Editing a nanobody against an archaeal SCP2 domain protein

The target is an SCP2 domain-containing protein from a Euryarchaeota archaeon.

Target sequence: MGSIADLLDELCPEIEAQLKPNLHGIFGGVIRGYLPQAWAFKTETETVTLDVNTEGSVSLRSGGSPNPDVLVKGSFDALSAALSIRNPTNVPAGSIKATPLTSKGNMAFQFLRNRFGL

Starting nanobody, numbered sequentially like the target: EVQLQASGGGLVQAGGSLRLSCAASGRTENRIGMAWFRQAPGKEREFVTAISSRDDSSSYTDSVKGRFTISRDNAKNTVYLEMNSLKPEDTAVYYCATVVGFPYGTVSDENGYDYWGQGTQVTVSS

The predicted pose of the binder on its target:
Amino acid sequence: MGSIADLLDELCPEIEAQLKPNLHGIFGGVIRGYLPQAWAFKTETETVTLDVNTEGSVSLRSGGSPNPDVLVKGSFDALSAALSIRNPTNVPAGSIKATPLTSKGNMAFQFLRNRFGL
Amino acid sequence: EVQLQASGGGLVQAGGSLRLSCAASGRTENRIGMAWFRQAPGKEREFVTAISSRDDSSSYTDSVKGRFTISRDNAKNTVYLEMNSLKPEDTAVYYCATVVGFPYGTVSDENGYDYWGQGTQVTVSS
Repeated sequence: MGSIADLLDELCPEIEAQLKPNLHGIFGGVIRGYLPQAWAFKTETETVTLDVNTEGSVSLRSGGSPNPDVLVKGSFDALSAALSIRNPTNVPAGSIKATPLTSKGNMAFQFLRNRFGL
Repeated sequence: EVQLQASGGGLVQAGGSLRLSCAASGRTENRIGMAWFRQAPGKEREFVTAISSRDDSSSYTDSVKGRFTISRDNAKNTVYLEMNSLKPEDTAVYYCATVVGFPYGTVSDENGYDYWGQGTQVTVSS
């Protein structure tokens, strides 16, 4: 059975590369106020959580977070397409639902929409 | 959505001063910072300066250091660029830009900014 964990694992270094330069620049103080982050990705059969720690390092874990900052829901097929294609024009409208669940999750919501079509 | 309105441009003699404003409206929560870029005729758009939304932490491109000062007024949701000792090579359309949410790349990377103003023309005569 295919798993979104493998696709998300490929995403971790990309997210790190986009976040870490700004942690050491003039925006660092603002960004640190919104870390850590937990983003739960949920399909019909699994939940995988992507964690961003206070240093901007990204890791995965199986299962949900008790308090995720963002919940991303979709079928396995929709999430696989979106995470494999980093161009939002190829993802059908409404096939994936990303929901910020905390105030700091709003910070991640725009990033996920703009960079990964989620 | 964030809307940005840049203003304050005009014609000024070399050695003169101008103050640009960039007013933000709409959903400005989670704004990380604001930047000024400029584009001279026939040139690529280039980074000028940026300021953090949290404090007065700022960065400047080398050619404007000591002459330009970025500042912000939180009550007005506005960022200012004080330009002194202007030179003809400062002639350009000046654009303000902001990032909401986690930024992409470095502060000087124009692709890391989500919302852009329409620009204001600065012309410096010799």

All structures and binding effects described here are computed estimates that have not been tested by experiment.

1. What does G105I do in the nanobody's CDR3? Prediction: The calculation disfavors it. G105 makes a backbone hydrogen bond to target N22, whereas isoleucine only grazes target Q18 and N22. The backbone bond from binder N111 to target R115 also disappears. A branched side chain may restrict a loop shape that glycine allows.

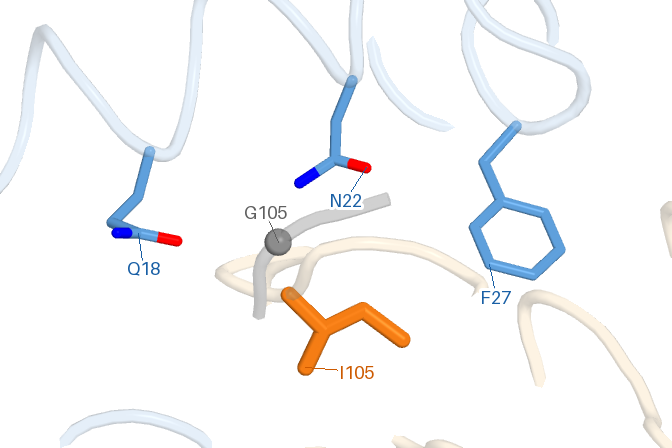
G105I beside target Q18, N22 and F27, with the old side chain gray, the new one orange and target residues blue. Only one of the repeated predictions is pictured each time, with dashes for its possible hydrogen bonds; the text goes by what most predictions agree on, which may be fewer bonds.

2. How does a mutant with I51L in CDR2 and V107L in CDR3 fare? Prediction: The pair is disfavored. Binder position 51 stays at the fringe of target I26 and F27, and position 107 still rests against both. Binder N111 loses its backbone bond to target R115, but the contacts do not reveal which edit is responsible.

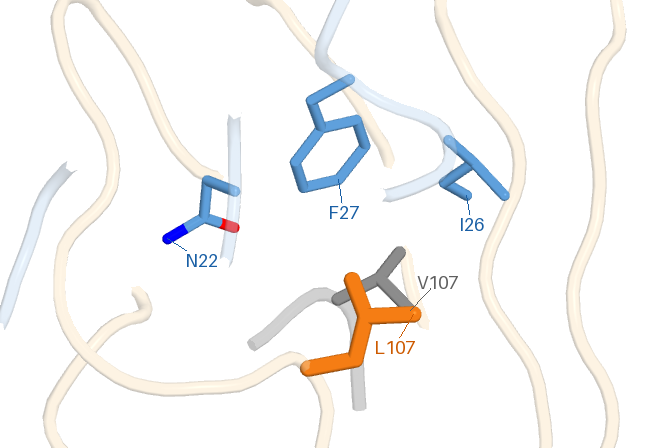
V107L with target N22, I26 and F27.

3. What happens with F102S in CDR3? Prediction: This mutant is strongly disfavored and cannot be placed reliably on the target. In the parent sequence, F102 nestles among target L19, I31, Y34, L35, Q37, W39, M107, A108 and F111. A small, polar serine would leave this largely hydrophobic pocket unfilled.

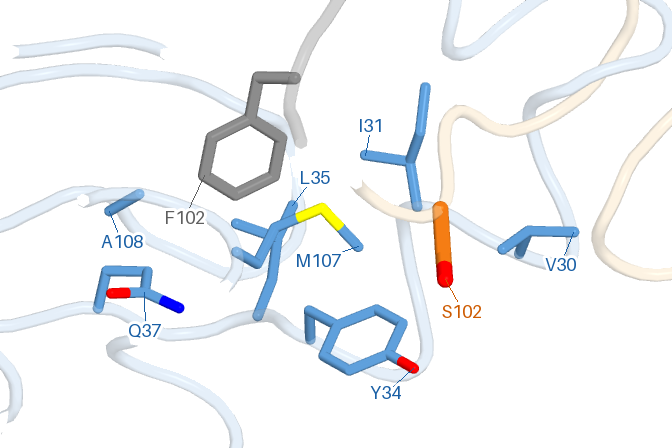
F102S laid onto the parent's pose, with target V30, I31, Y34, L35, Q37, M107 and A108.

4. What is the effect of G33E in CDR1? Prediction: The calculation weighs heavily against it and finds no dependable binding arrangement. G33 lies just within reach of target F27. Glutamate probably brings too much bulk, as well as a charge, next to that nonpolar ring.

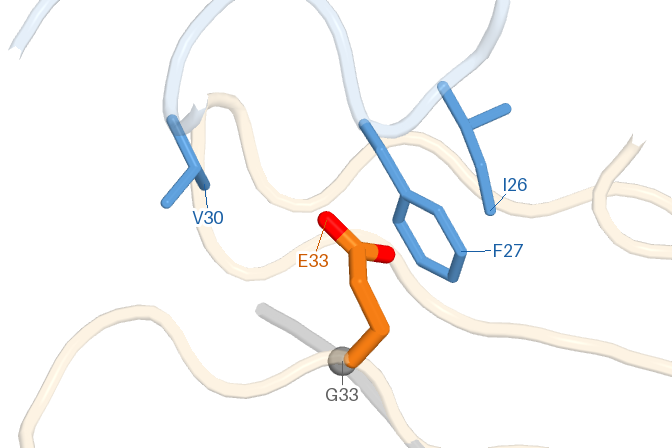
G33E laid onto the parent's pose, with target I26, F27 and V30.

5. How does F102A in CDR3 compare with the parent sequence? Prediction: It is strongly disfavored, and its placement on the target is uncertain. Alanine is nonpolar, but its methyl group cannot span the pocket lined by target I31, Y34, L35 and M107. Taken with serine, this suggests that the pocket needs the volume of the ring.

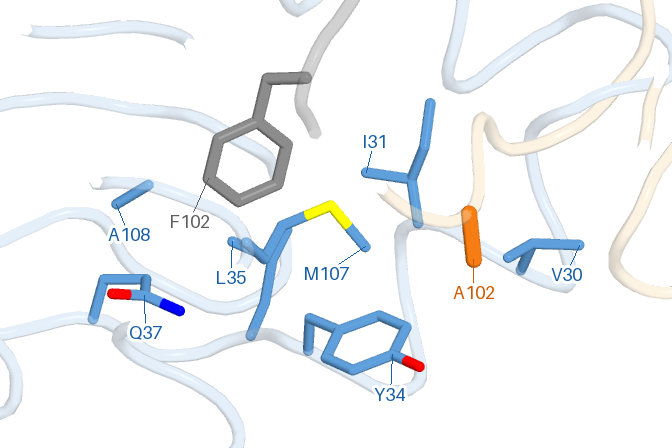
F102A superimposed on the parent's pose, with target V30, I31, Y34, L35, Q37, M107 and A108.

6. What follows from A50F at the start of CDR2? Prediction: The edit is disfavored by a wide margin, with no trustworthy model of the complex. A50 only brushes target I26. Although phenylalanine could suit such a hydrophobic neighbor, there may be no room for it without displacing the target or nearby binder loops.

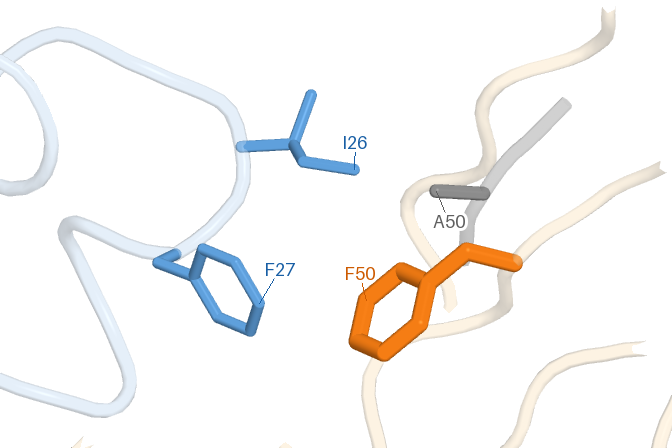
A50F near target I26 and F27.

7. What does Y113F change in CDR3? Prediction: The calculation is essentially indifferent, so the parent sequence stays. Y113 skims target F27, while phenylalanine makes no consistent contact. Binder R54 gains a hydrogen bond to the backbone of target G29, but binder S59 leaves target I26 and binder N111 loses its bond to target R115. The tyrosine hydroxyl seems to matter little.

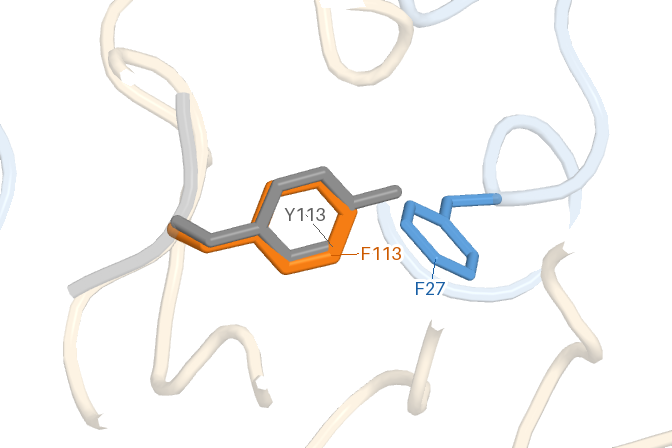
Y113F with target F27.

8. What about D114N in CDR3? Prediction: This edit is favored and enters the parent sequence. The aspartate lightly contacts target N114 and R115, and the neutral asparagine lightly contacts target Q110 and N114. Elsewhere, binder I32 reaches target I31, binder R54 hydrogen-bonds to the backbone of target G29, and binder F102 forms a backbone-to-backbone bond with target M107. Binder N111 loses its bond to target R115. The benefit may come from these wider adjustments, since removing a negative charge near an arginine would not obviously help.

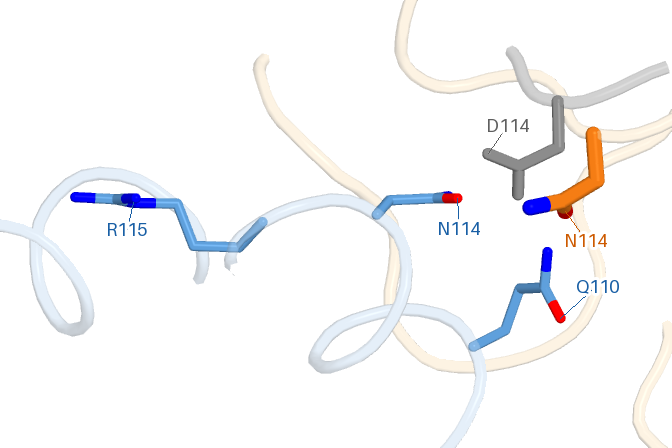
D114N with target Q110, N114 and R115.

9. How do I32V in CDR1 and V99I in CDR3 work together? Prediction: The calculation favors the pair, and both are carried forward. I32 lies against target F27, V30 and I31, of which the shorter valine keeps F27. Binder position 99 contacts F27 before and after growing. Shifting nonpolar bulk around this ring may improve the fit, though neither edit can be credited alone.

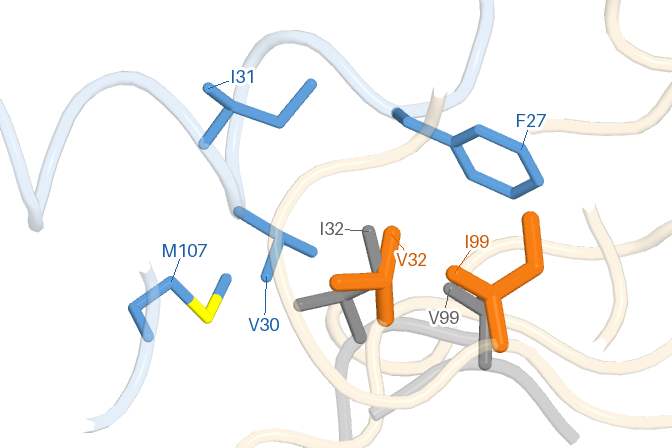
I32V and V99I with target F27, V30, I31 and M107.

10. What comes of N111R in CDR3? Prediction: The mutant is favored and becomes the parent sequence. By this stage binder N111 has no steady contact with the target, and the long, positively charged arginine makes only a glancing one with target N114. So little contact does not explain the gain.

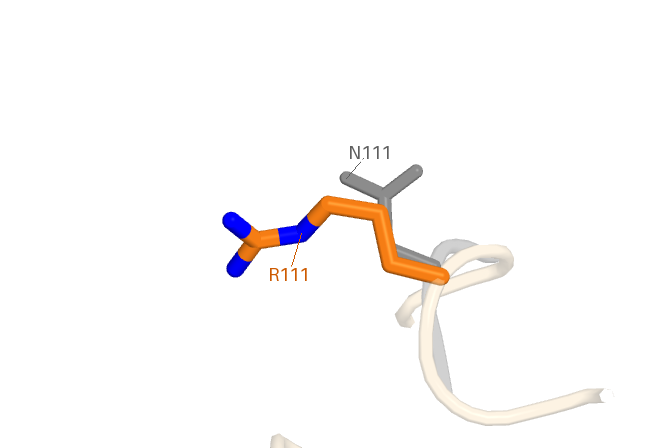
N111R, with no target residue close enough to be drawn.

11. How does A50W in CDR2 fare? Prediction: It is heavily disfavored, and the calculation settles on no credible complex. Tryptophan replaces a methyl group at the edge of target I26 with a large double ring. As with phenylalanine, crowding is the likely cause.

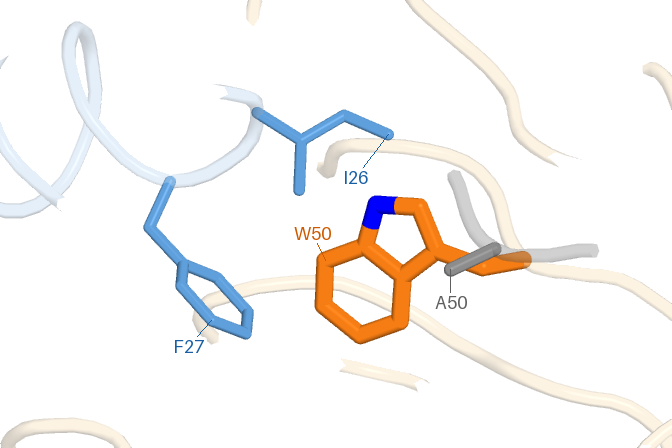
A50W near target I26 and F27.

12. What does S59A do on the CDR2 side? Prediction: The calculation disfavors it. Alanine sits against target I26 just as serine does, while binder V32 loses a contact that it makes with target M107 in the current parent. The serine hydroxyl may help position this region, although it shows no hydrogen bond to the target.

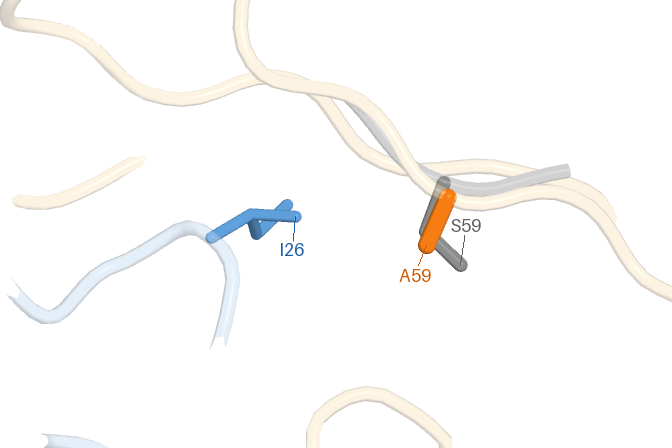
S59A beside target I26.

13. What is the effect of Y104N in CDR3? Prediction: This edit is strongly disfavored. Y104 spreads across target Q18, F111, N114 and R115, and asparagine retains only F111. Binder V100 also parts from target Q110, and binder G105 loses a backbone bond to target Q18. The broad ring probably both covers this mixed polar and aromatic surface and steadies the loop.

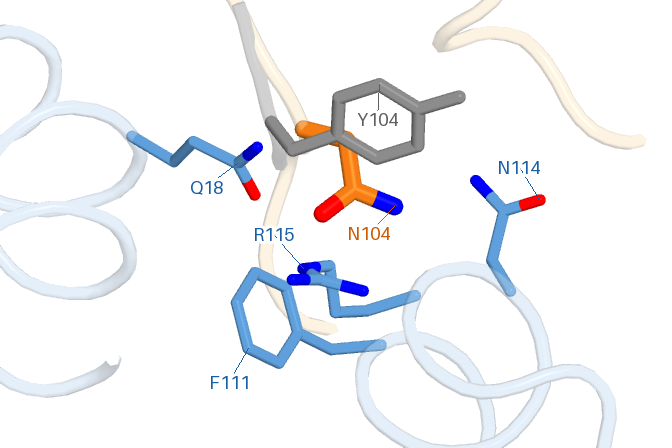
Y104N with target Q18, F111, N114 and R115.

14. What happens when S59T on the CDR2 side accompanies G101Q in CDR3? Prediction: Together they are disfavored by a large margin. Threonine keeps the contact with target I26. G101 grazes target M107, Q110 and F111, whereas glutamine leans on Q110 and hydrogen-bonds to target N114. Binder N30 gains a hydrogen bond to target Y34, and binder S52 gains one to the backbone of target I26. However, binder N30 leaves target M107, binder V100 leaves target Q110, and binder F102 loses its backbone bond to M107. Disturbed seating around F102 may outweigh the new bonds, but the two edits cannot be judged separately.

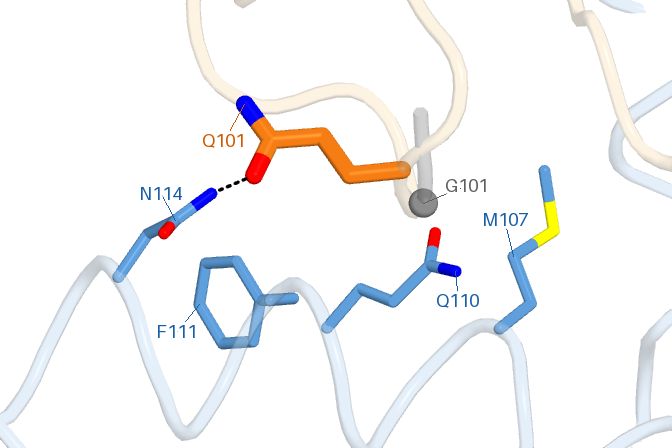
G101Q with target M107, Q110, F111 and N114.

15. What does G105D do in CDR3? Prediction: The calculation strongly disfavors it. In the current parent, the G105 backbone hydrogen-bonds to target Q18 and N22. Aspartate keeps only the N22 bond, and binder V32 loses touch with target M107. With both a nonpolar and a charged replacement disfavored, glycine's compactness or flexibility appears to be what counts.

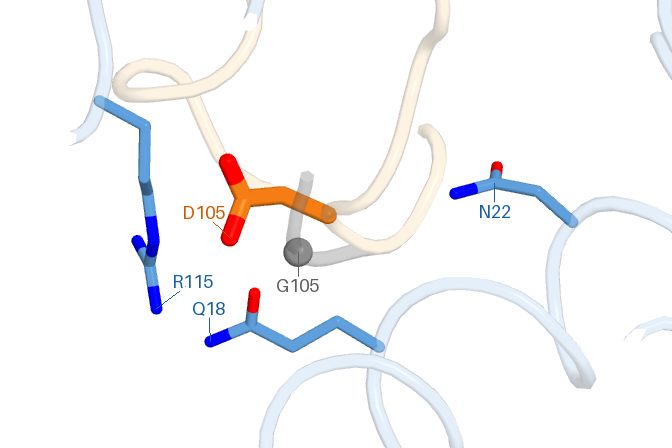
G105D with target Q18, N22 and R115.

16. How does S59H on the CDR2 side compare? Prediction: It is disfavored, leaving the parent sequence unchanged. Histidine meets target I26, as serine does, and finds no new partner. The contacts do not explain why serine is preferred to both smaller and larger residues.

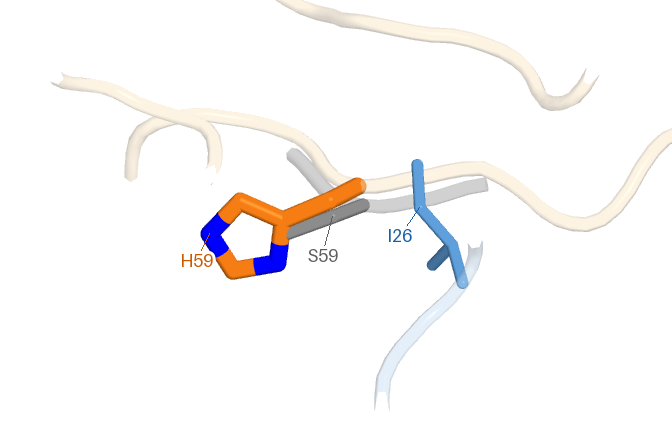
S59H beside target I26.

The best design overall carries I32V, V99I, N111R and D114N. The calculation favors it greatly over the starting nanobody, and its interface is modeled with confidence.

Final sequence: EVQLQASGGGLVQAGGSLRLSCAASGRTENRVGMAWFRQAPGKEREFVTAISSRDDSSSYTDSVKGRFTISRDNAKNTVYLEMNSLKPEDTAVYYCATIVGFPYGTVSDERGYNYWGQGTQVTVSS

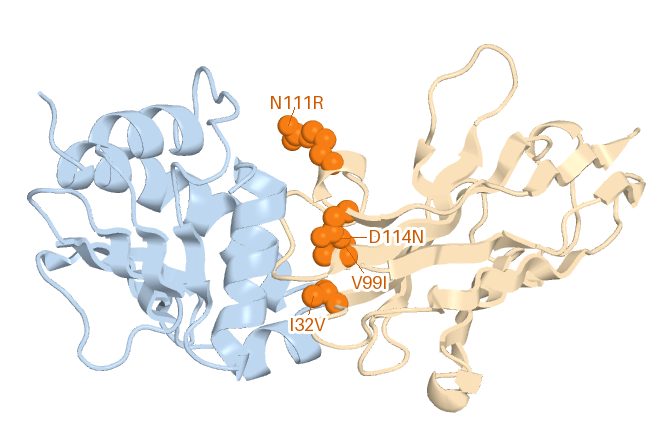
The final complex, with the target pale blue, the binder pale orange and side chains that differ from the start as orange spheres.

What does this target want from a binder? The predictions favor a CDR3 with a large hydrophobic side chain, here F102, in the pocket around target L19, I31, Y34, L35, M107, A108 and F111. Beside it, they favor the broad ring of binder Y104 across target Q18, F111, N114 and R115, and glycine at binder 105, whose backbone bonds to target Q18 and N22.

A second patch, target I26 and F27, is met by moderately sized nonpolar side chains at binder V32, I99, P103 and V107, and by serines at binder 57 and 59. Binder R54 adds a hydrogen bond to the backbone of target G29. At the rim, arginine at binder 111 and asparagine at binder 114 are favored for less evident reasons.

The predictions argue against shrinking binder F102 or Y104, replacing G105 or S59, or putting a bulky or charged side chain where the small G33 and A50 face the nonpolar patch. They also suggest that extra hydrogen bonds are no assurance of improvement when the contacts around F102 are disturbed.